Researcher: How does a small helical protein hold on to a surface where exposed aromatic and aliphatic side chains lie among arginines and glutamates? That is the problem at this site on an acyl-CoA dehydrogenase/oxidase C-terminal domain-containing protein from the Terrabacteria group.

Target: MAAVENGRLVVASRALGLAQACLEESVNYAKDRIVLGQAIANYQLVQSKITDMSVGIEAARFLTYRLAWLRDQGVERARKEAGMAKMYAADVAMKSAIDAMQIFGAYSVSDEYPIGRYARNAKVLQIVEGNNDLQRVLIAEYELGIRKEKAKQKV

Starting minibinder: ESFAEAAAKARRIEDSGESREVKARARELLRQGRDLEAIAYIQEQLGYSYMEAIALANQLFGTLYREER

Modelled complex:
């Protein structure tokens, strides 16, 4: 598997780890934080965000697993699959960080909790190893059959 | 082995807590940004496929983010 595709797989893995951290911190906080007489885990708008994190993480995990599995099968180039895994995992990490900040409310910007830092970290992962706009273009070119051959292909 | 079978094994690794010393070394490499070296180390020490090593790395990245406050 080419070096660029390996780098995108690793960014996808880092983004999954970050999204998982968002989910775990949100679950722990939601079970402990009492508002209007009950833990906020009991409010459906909080539950909806937890669901979105959980489902998004699972979808991103399997895109990342597929890319890693293609390497195990000896596939040399998986540019579209690498773009999908990297882009989607980074987008899930970003949405999870934003939703986690909403769950924490005013405490999301407190130095006592890591949640505010996670949003910045997620943004970096959307940018590095070919930003997500580049991945969108790459994926679309494969689907539309307009991918141009270039001498700029990486080794 | 099918993708579904491999993914099921990888998922169990991501959820497990085995091999504390290998995980500690791999986690330190990941902290240093030596990500590909960490993956290779995991594969070598545990006999993991690349997917299985990535599954362990997924878990380790989560712990790294939560560790840094």
């Amino acid at each position: 598997m080419a070096a660029v595709e390996n780098g995108r797989l690793v960014v996808a893995s880092r983004a999954l780890g970050l999204a998982q951290a968002c989910l775990e911190e949100s679950v722990n906080y939601a079970k402990d934080r009492i508002v209007l007489g009950q833990a906020i885990a009991n409010y459906q708008l909080v539950q909806s965000k937890i669901t979105d994190m959980s489902v998004g993480i699972e979808a991103a995990r399997f895109l990342t697993y597929r890319l890693a599995w293609l390497r195990d099968q000896g596939v040399e180039r998986a540019r579209k699959e690498a773009g999908m895994a990297k882009m989607y995992a980074a987008d899930v990490a970003m949405k999870s960080a934003i939703d986690a900040m909403q769950i924490f409310g005013a405490y999301s910007v407190s130095d006592e909790y890591p949640i505010g830092r996670y949003a910045r970290n997620a943004k970096v992962l959307q940018i590095v190893e070919g930003n997500n706009d580049l991945q969108r273009v790459l994926i679309a070119e494969y689907e539309l059959g307009i991918r141009k051959e270039k001498a700029k292909q990486k080794v | 082995e099918s993708f579904a079978e491999a993914a099921a094994k990888a998922r169990r690794i991501e959820d497990s807590g085995e091999s504390r010393e290998v995980k500690a070394r791999a986690r330190e490499l990941l902290r240093q940004g030596r990500d590909l070296e960490a993956i290779a180390y995991i594969q070598e020490q545990l006999g993991y496929s690349y997917m299985e090593a990535i599954a362990l790395a997924n878990q380790l990245f989560g712990t790294l983010y939560r560790e840094e406050r």

Modeller: Every structure and effect on binding here comes from computation, not experiment. The binder's first helix lies against target F62 and Y65, its third meets target V10 and R14, and its fourth runs across the site. Each round alters the incumbent, the best design so far.

Researcher: What is the net effect of F61→D/R69→Y on the starting design?

Modeller: A large predicted loss. Binder F61 packs against target S13 and R14, while binder R69 only grazes the surface. The variant has no reliable pose, so although losing the phenyl ring is a plausible cause, neither substitution can be singled out.

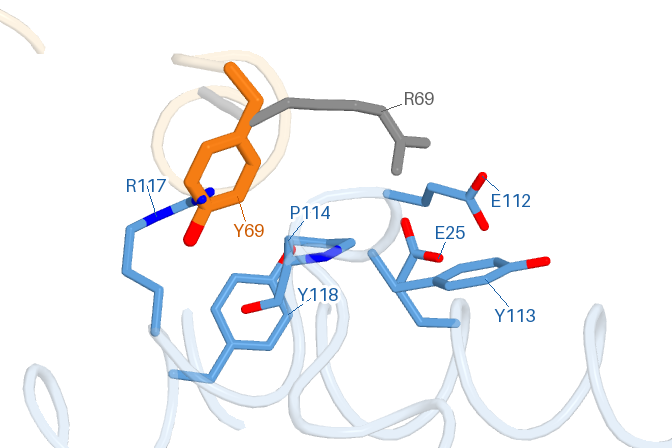
R69→Y near target E112, Y113, P114 and R117, with the variant laid onto the earlier pose (old side chain gray, new orange, target residues blue). In every panel, a dashed line is a polar contact in that particular model; a bond that most other predictions lack is treated as absent in the text.

Researcher: What does A7→H do to binding?

Modeller: Nothing notable in the prediction. Alanine touches target F62, and the larger histidine also reaches target Y65, but the extra contact brings no clear benefit. The starting design remains the incumbent.

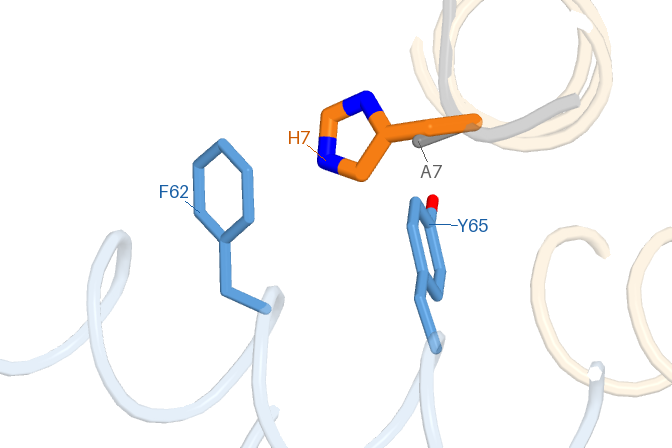
A7→H beside target F62 and Y65.

Researcher: If F3→M were the only difference, would binding remain the same?

Modeller: Yes, it is expected to. Phenylalanine rests on target F62, Y65, R66 and W69, whereas methionine keeps only R66 and W69. A flexible hydrophobic chain apparently suffices, though it is not adopted.

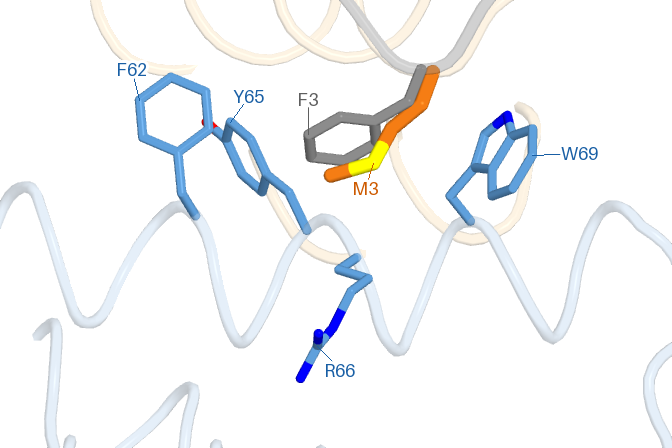
F3→M among target F62, Y65, R66 and W69.

Researcher: Would the D35→E variant lose grip?

Modeller: No, its modelled grip stays about the same. Either acid packs on target V10 and forms a salt bridge with target R14, so the extra methylene seems to matter little. Aspartate stays.

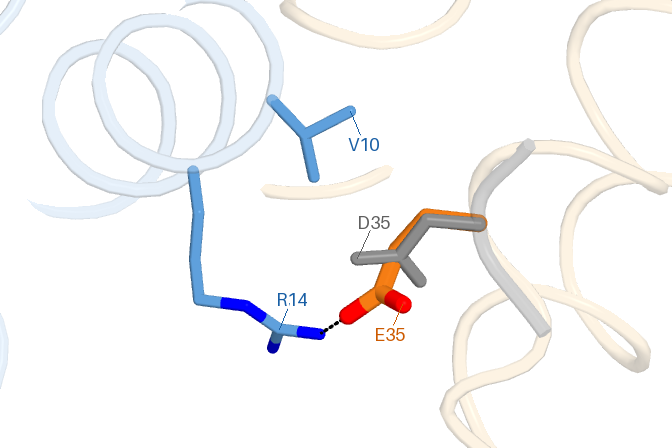
D35→E with target V10 and R14.

Researcher: Is Y65→R in the binder a neutral change?

Modeller: No, it is predicted to be detrimental. The tyrosine lies against target G17, L18, Y118 and N121. Arginine keeps L18 and Y118 but brings its positive charge close to target R14, and that repulsion probably explains the loss.

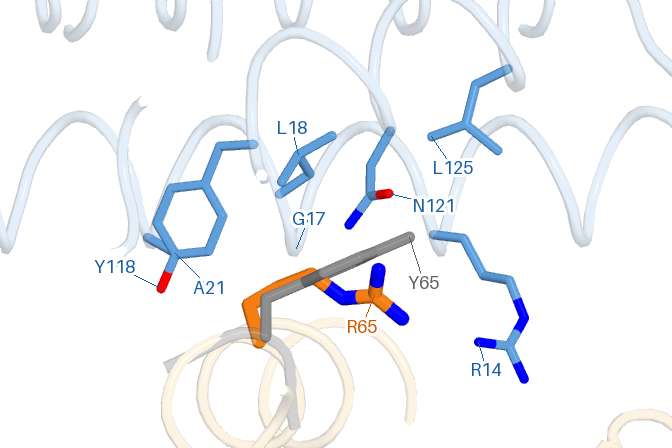
Binder Y65→R near target R14, L18, Y118 and N121.

Researcher: Does M51→L/G62→L bind more tightly or more loosely than the incumbent?

Modeller: More tightly, by prediction, and it becomes the incumbent. Leucine 51 preserves methionine's packing on target Y65, A68 and W69 and its backbone hydrogen bond to target D72. Leucine 62 reaches target Q20, A21 and E24, where glycine hardly makes contact. That added packing may help, but the gain belongs to the pair.

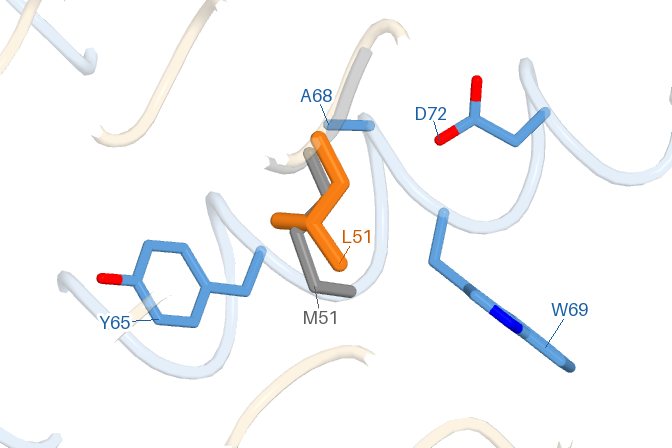
M51→L against target Y65, A68, W69 and D72.

Researcher: What is the net effect of N58→E?

Modeller: A computed gain, so it is carried forward. Asparagine hydrogen-bonds to target S13. Glutamate has a backbone hydrogen bond there, packs on target L16 and forms a salt bridge with target R61, which binder E14 lets go. Its length and charge probably make it a good partner for that arginine.

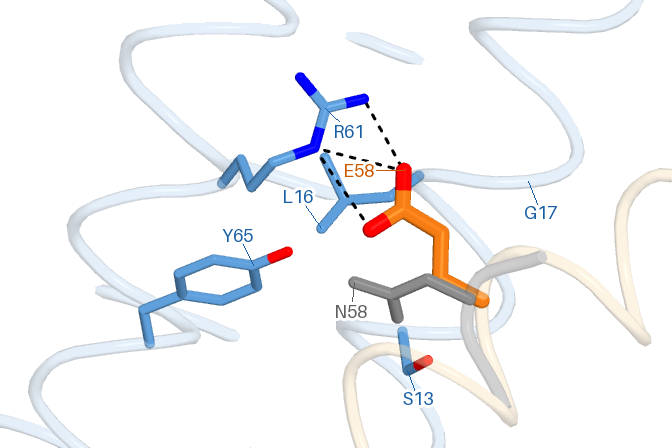
N58→E among target S13, L16 and R61.

Researcher: What does L51→I/L62→G do to binding?

Modeller: Predicted binding holds steady, and the incumbent stays. Isoleucine keeps leucine's contacts with target Y65, A68 and D72. Glycine gives up the packing on target Q20, A21 and E24, but binder R66 gains contact with A21 and a salt bridge to target E25, perhaps compensating. So a leucine at 62 does not look essential.

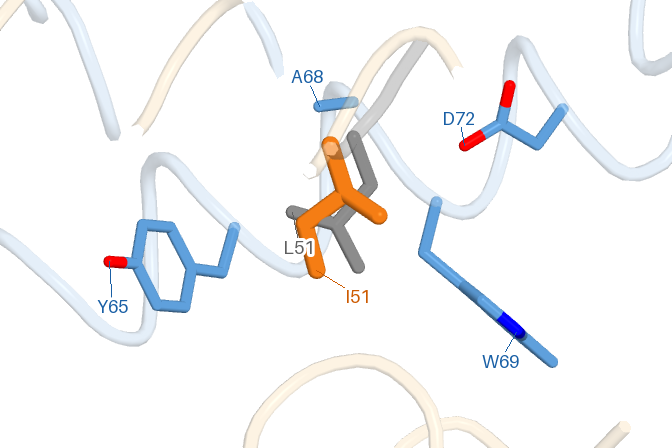
L51→I beside target Y65, A68 and D72.

Researcher: If A7→H/L30→M/L36→E were the only differences, would binding remain the same?

Modeller: No, it is predicted to increase, making this the incumbent. Histidine packs on target F62 and Y65, and position 30 gains a backbone hydrogen bond to target R14. Position 36 shifts from target N6 to V10, despite bringing its acid near target E129. Binder I39 also settles on V10. Histidine alone was neutral earlier, and no single substitution can take the credit.

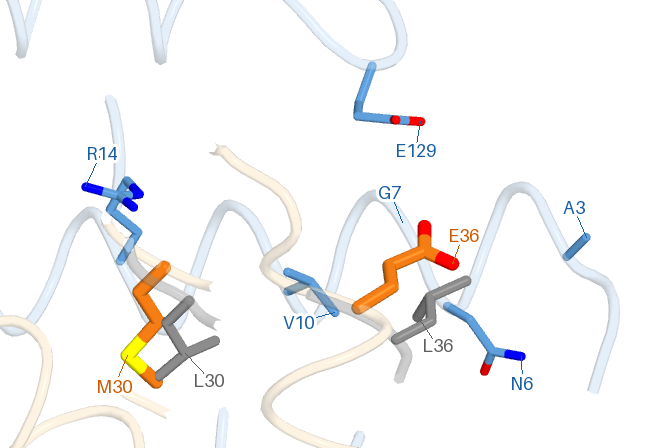
L36→E and L30→M near target N6, V10, R14 and E129.

Researcher: Would the F3→Y/A57→E variant lose grip?

Modeller: Yes, its modelled grip loosens. Tyrosine keeps phenylalanine's partners, and glutamate only brushes target V10 and S13. Elsewhere, binder M30 loses its bond to target R14 and binder I39 leaves V10. The contacts do not show which substitution is responsible.

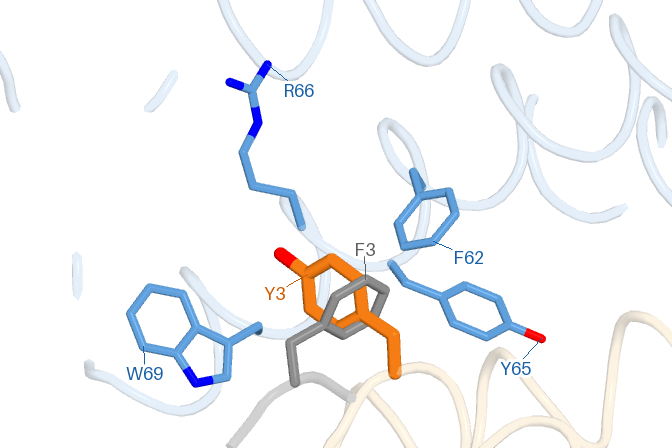
F3→Y among target F62, Y65, R66 and W69, with the old binder laid onto the new pose.

Researcher: Is R11→K/Y65→E neutral?

Modeller: Yes, neutral in the prediction, and not adopted. Lysine loses arginine's salt bridge to target E58, but also its unfavorable closeness to target R61. Glutamate 65 trades some of the ring's packing for salt bridges with target R14 and R117. This fits a patch that accepts an acid more readily than a base.

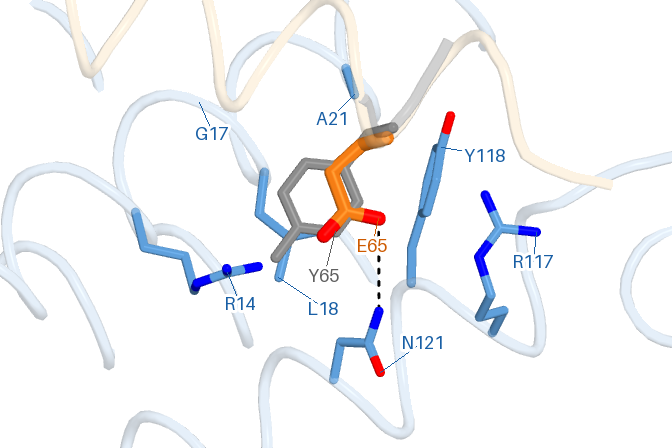
Binder Y65→E near target R14, R117, Y118 and N121.

Researcher: Is binding tighter or looser with Q43→N/E58→N?

Modeller: It is predicted to be looser. Position 43 has no lasting target contact either way. Asparagine 58 hydrogen-bonds to target S13 but forfeits the salt bridge to target R61 and a hydrogen bond to target Y65. That is the likely cause, since it reverses a substitution that helped on its own.

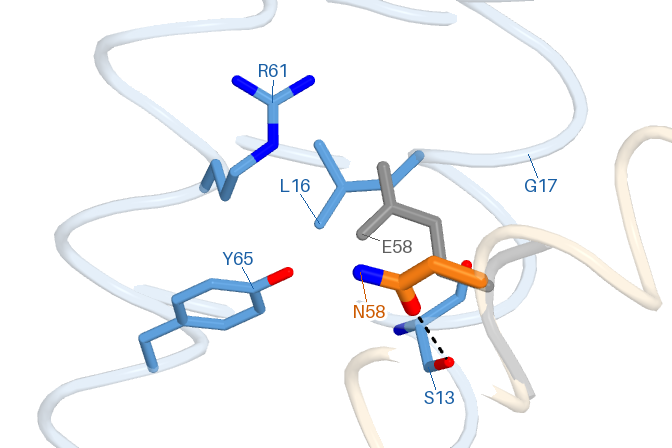
Binder E58→N among target S13, L16, R61 and Y65.

Researcher: What is the net effect of E36→I/L51→N?

Modeller: A computed loss. Isoleucine 36 packs on target G7 and V10 and removes the like charge near target E129, which looks harmless. Asparagine 51 hydrogen-bonds to the backbone of target Y65 but abandons leucine's packing on Y65 and A68. I suspect this spot needs a nonpolar side chain, though the substitutions are not separated.

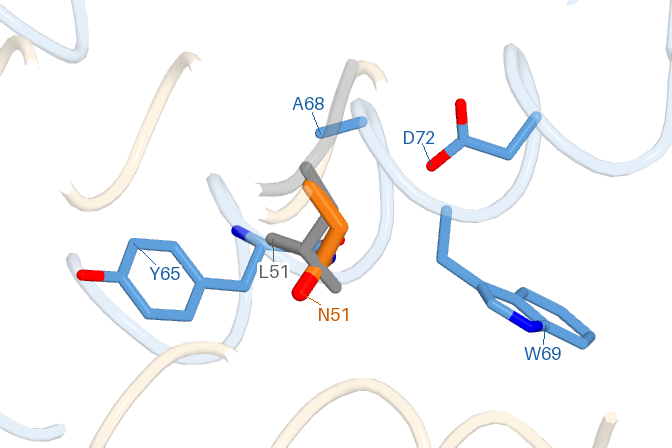
L51→N beside target Y65, A68 and D72.

Researcher: What does Y65→A/E68→I do to binding?

Modeller: Nothing notable is predicted, and the incumbent stands. Alanine keeps only the packing and backbone hydrogen bond with target Y118, while isoleucine loses glutamate's backbone bond to target R117. Binder L62 gains target G17, and binder R66 pairs with target E25. The ring seems dispensable, which suggests that arginine's earlier problem at 65 was its charge.

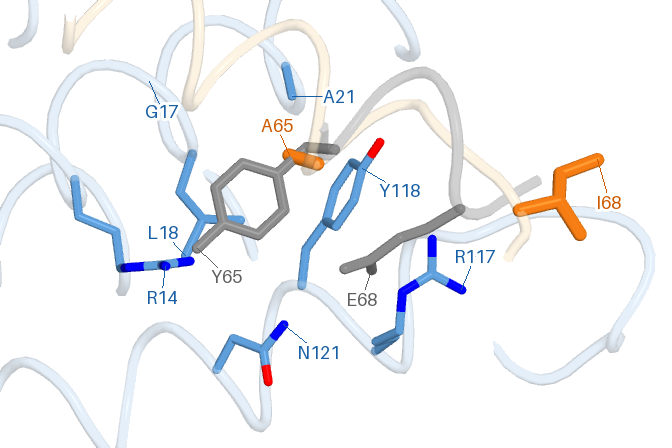
Binder Y65→A and E68→I near target R14, L18, R117 and Y118.

Researcher: With L62→Y as the only difference, would binding remain the same?

Modeller: Yes, according to the model. Tyrosine covers target Q20, A21 and E24 as leucine does and adds G17, while binder R66 loses its salt bridge to E24. The extra bulk fits without a clear benefit, so leucine stays.

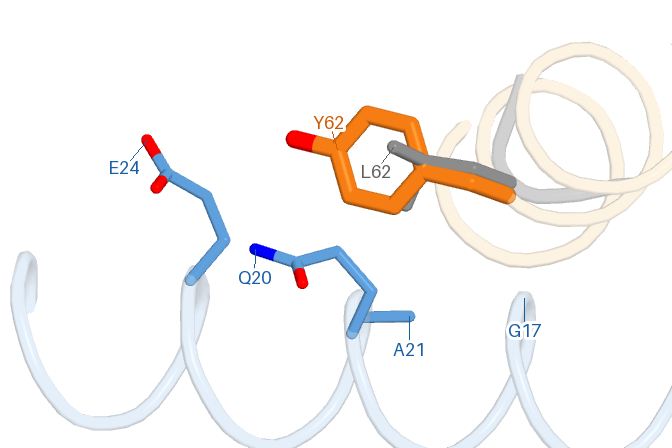
L62→Y against target G17, Q20, A21 and E24.

Researcher: Would the I13→V/I39→V variant lose grip?

Modeller: No, its predicted grip tightens, and it becomes the incumbent. Position 13 makes no persistent target contact, and position 39 packs on target V10 before and after. Binder I54 now reaches V10 as binder D35 leaves it, and binder E68 forms a salt bridge with target R117. The smaller side chains may let the helices settle differently, but their own contacts do not explain the gain.

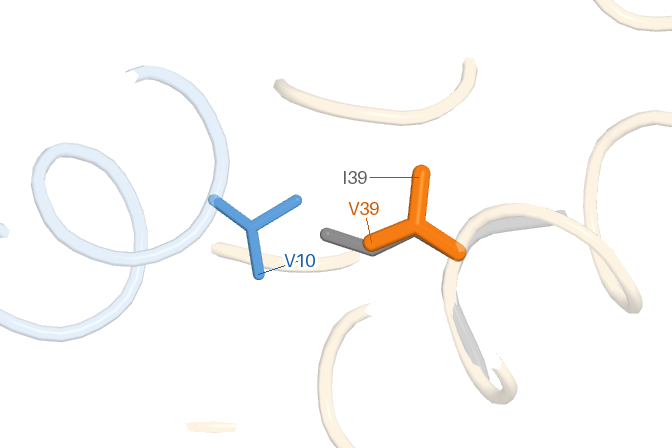
I39→V beside target V10.

Researcher: Is F3→W/M30→D neutral?

Modeller: No, it is computed to be detrimental. Tryptophan keeps target Y65, R66 and W69 but loses F62, and binder H7 loses its hydrogen bond to target Y65. Aspartate replaces methionine's backbone bond to target R14 with a salt bridge. The larger ring may disturb the first helix, though either substitution could be at fault.

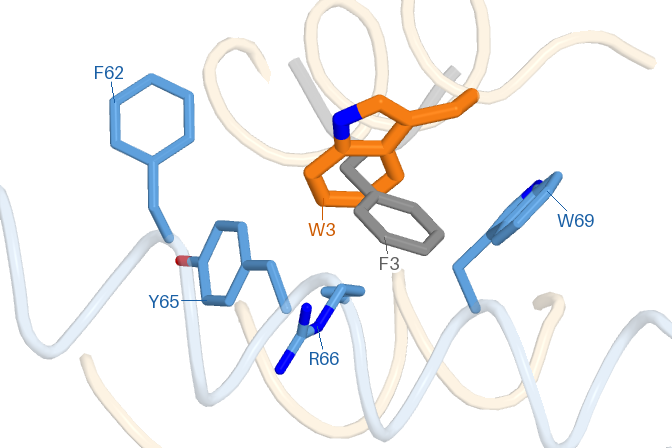
F3→W among target F62, Y65, R66 and W69, with the old binder laid onto the new pose.

Researcher: Does D35→N/I54→N/R69→I bind more tightly or more loosely?

Modeller: Far more loosely, in the prediction. Position 35 loses its salt bridge to target R14, and position 69 its bridge to target E25. Isoleucine 54 packs on target L9, V10, S13, Y65 and A68, whereas asparagine retains only L9 and a hydrogen bond to S13. Lost charge pairing and lost hydrophobic packing may both contribute.

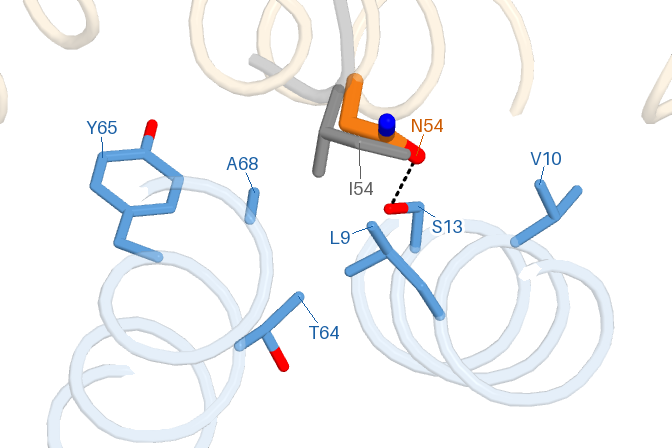
I54→N among target L9, V10, S13, Y65 and A68.

Researcher: Which design comes out best overall?

Modeller: The one carrying A7→H/I13→V/L30→M/L36→E/I39→V/M51→L/N58→E/G62→L. It is predicted to bind far better than the start, with a confidently modelled interface.

Final design: ESFAEAHAKARRVEDSGESREVKARARELMRQGRDEEAVAYIQEQLGYSYLEAIALAEQLFLTLYREER

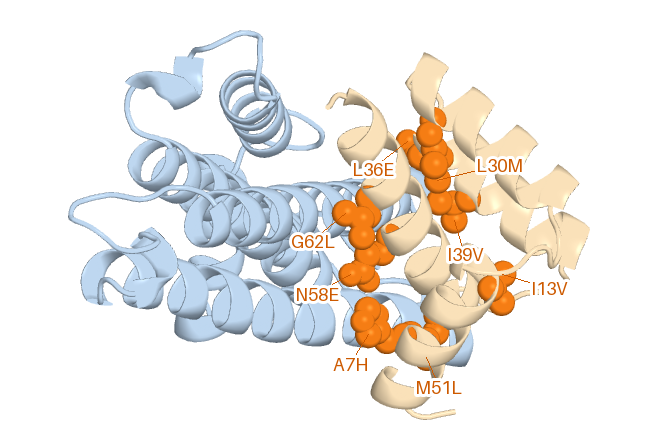
The final complex, with the target pale blue, the binder pale orange and side chains that differ from the start as orange spheres.

Researcher: What does this target want from a binder?

Modeller: The predictions favor a nonpolar center flanked by charge pairs. The binder's fourth helix carries most of the interface, with Y50, L51, I54 and A55 covering the patch around target L9, Y65 and A68, and F61 lying on target S13 and R14. Binder F3 covers target F62 and W69, and methionine also serves there.

The clearest single preference is glutamate at binder 58, facing target R61. An acid at 35 pairs with target R14, and binder R66, E68 and R69 meet target E24, R117 and E25, though their individual worth is untested. Position 62 tolerates a range of sizes, and 65 accepts tyrosine or, alongside other substitutions, glutamate or alanine.

The predictions disfavor arginine at binder 65, next to target R14. With less certainty, since these substitutions came in combination, they also argue against polar residues at 51, 54 and 61 and larger rings at 3.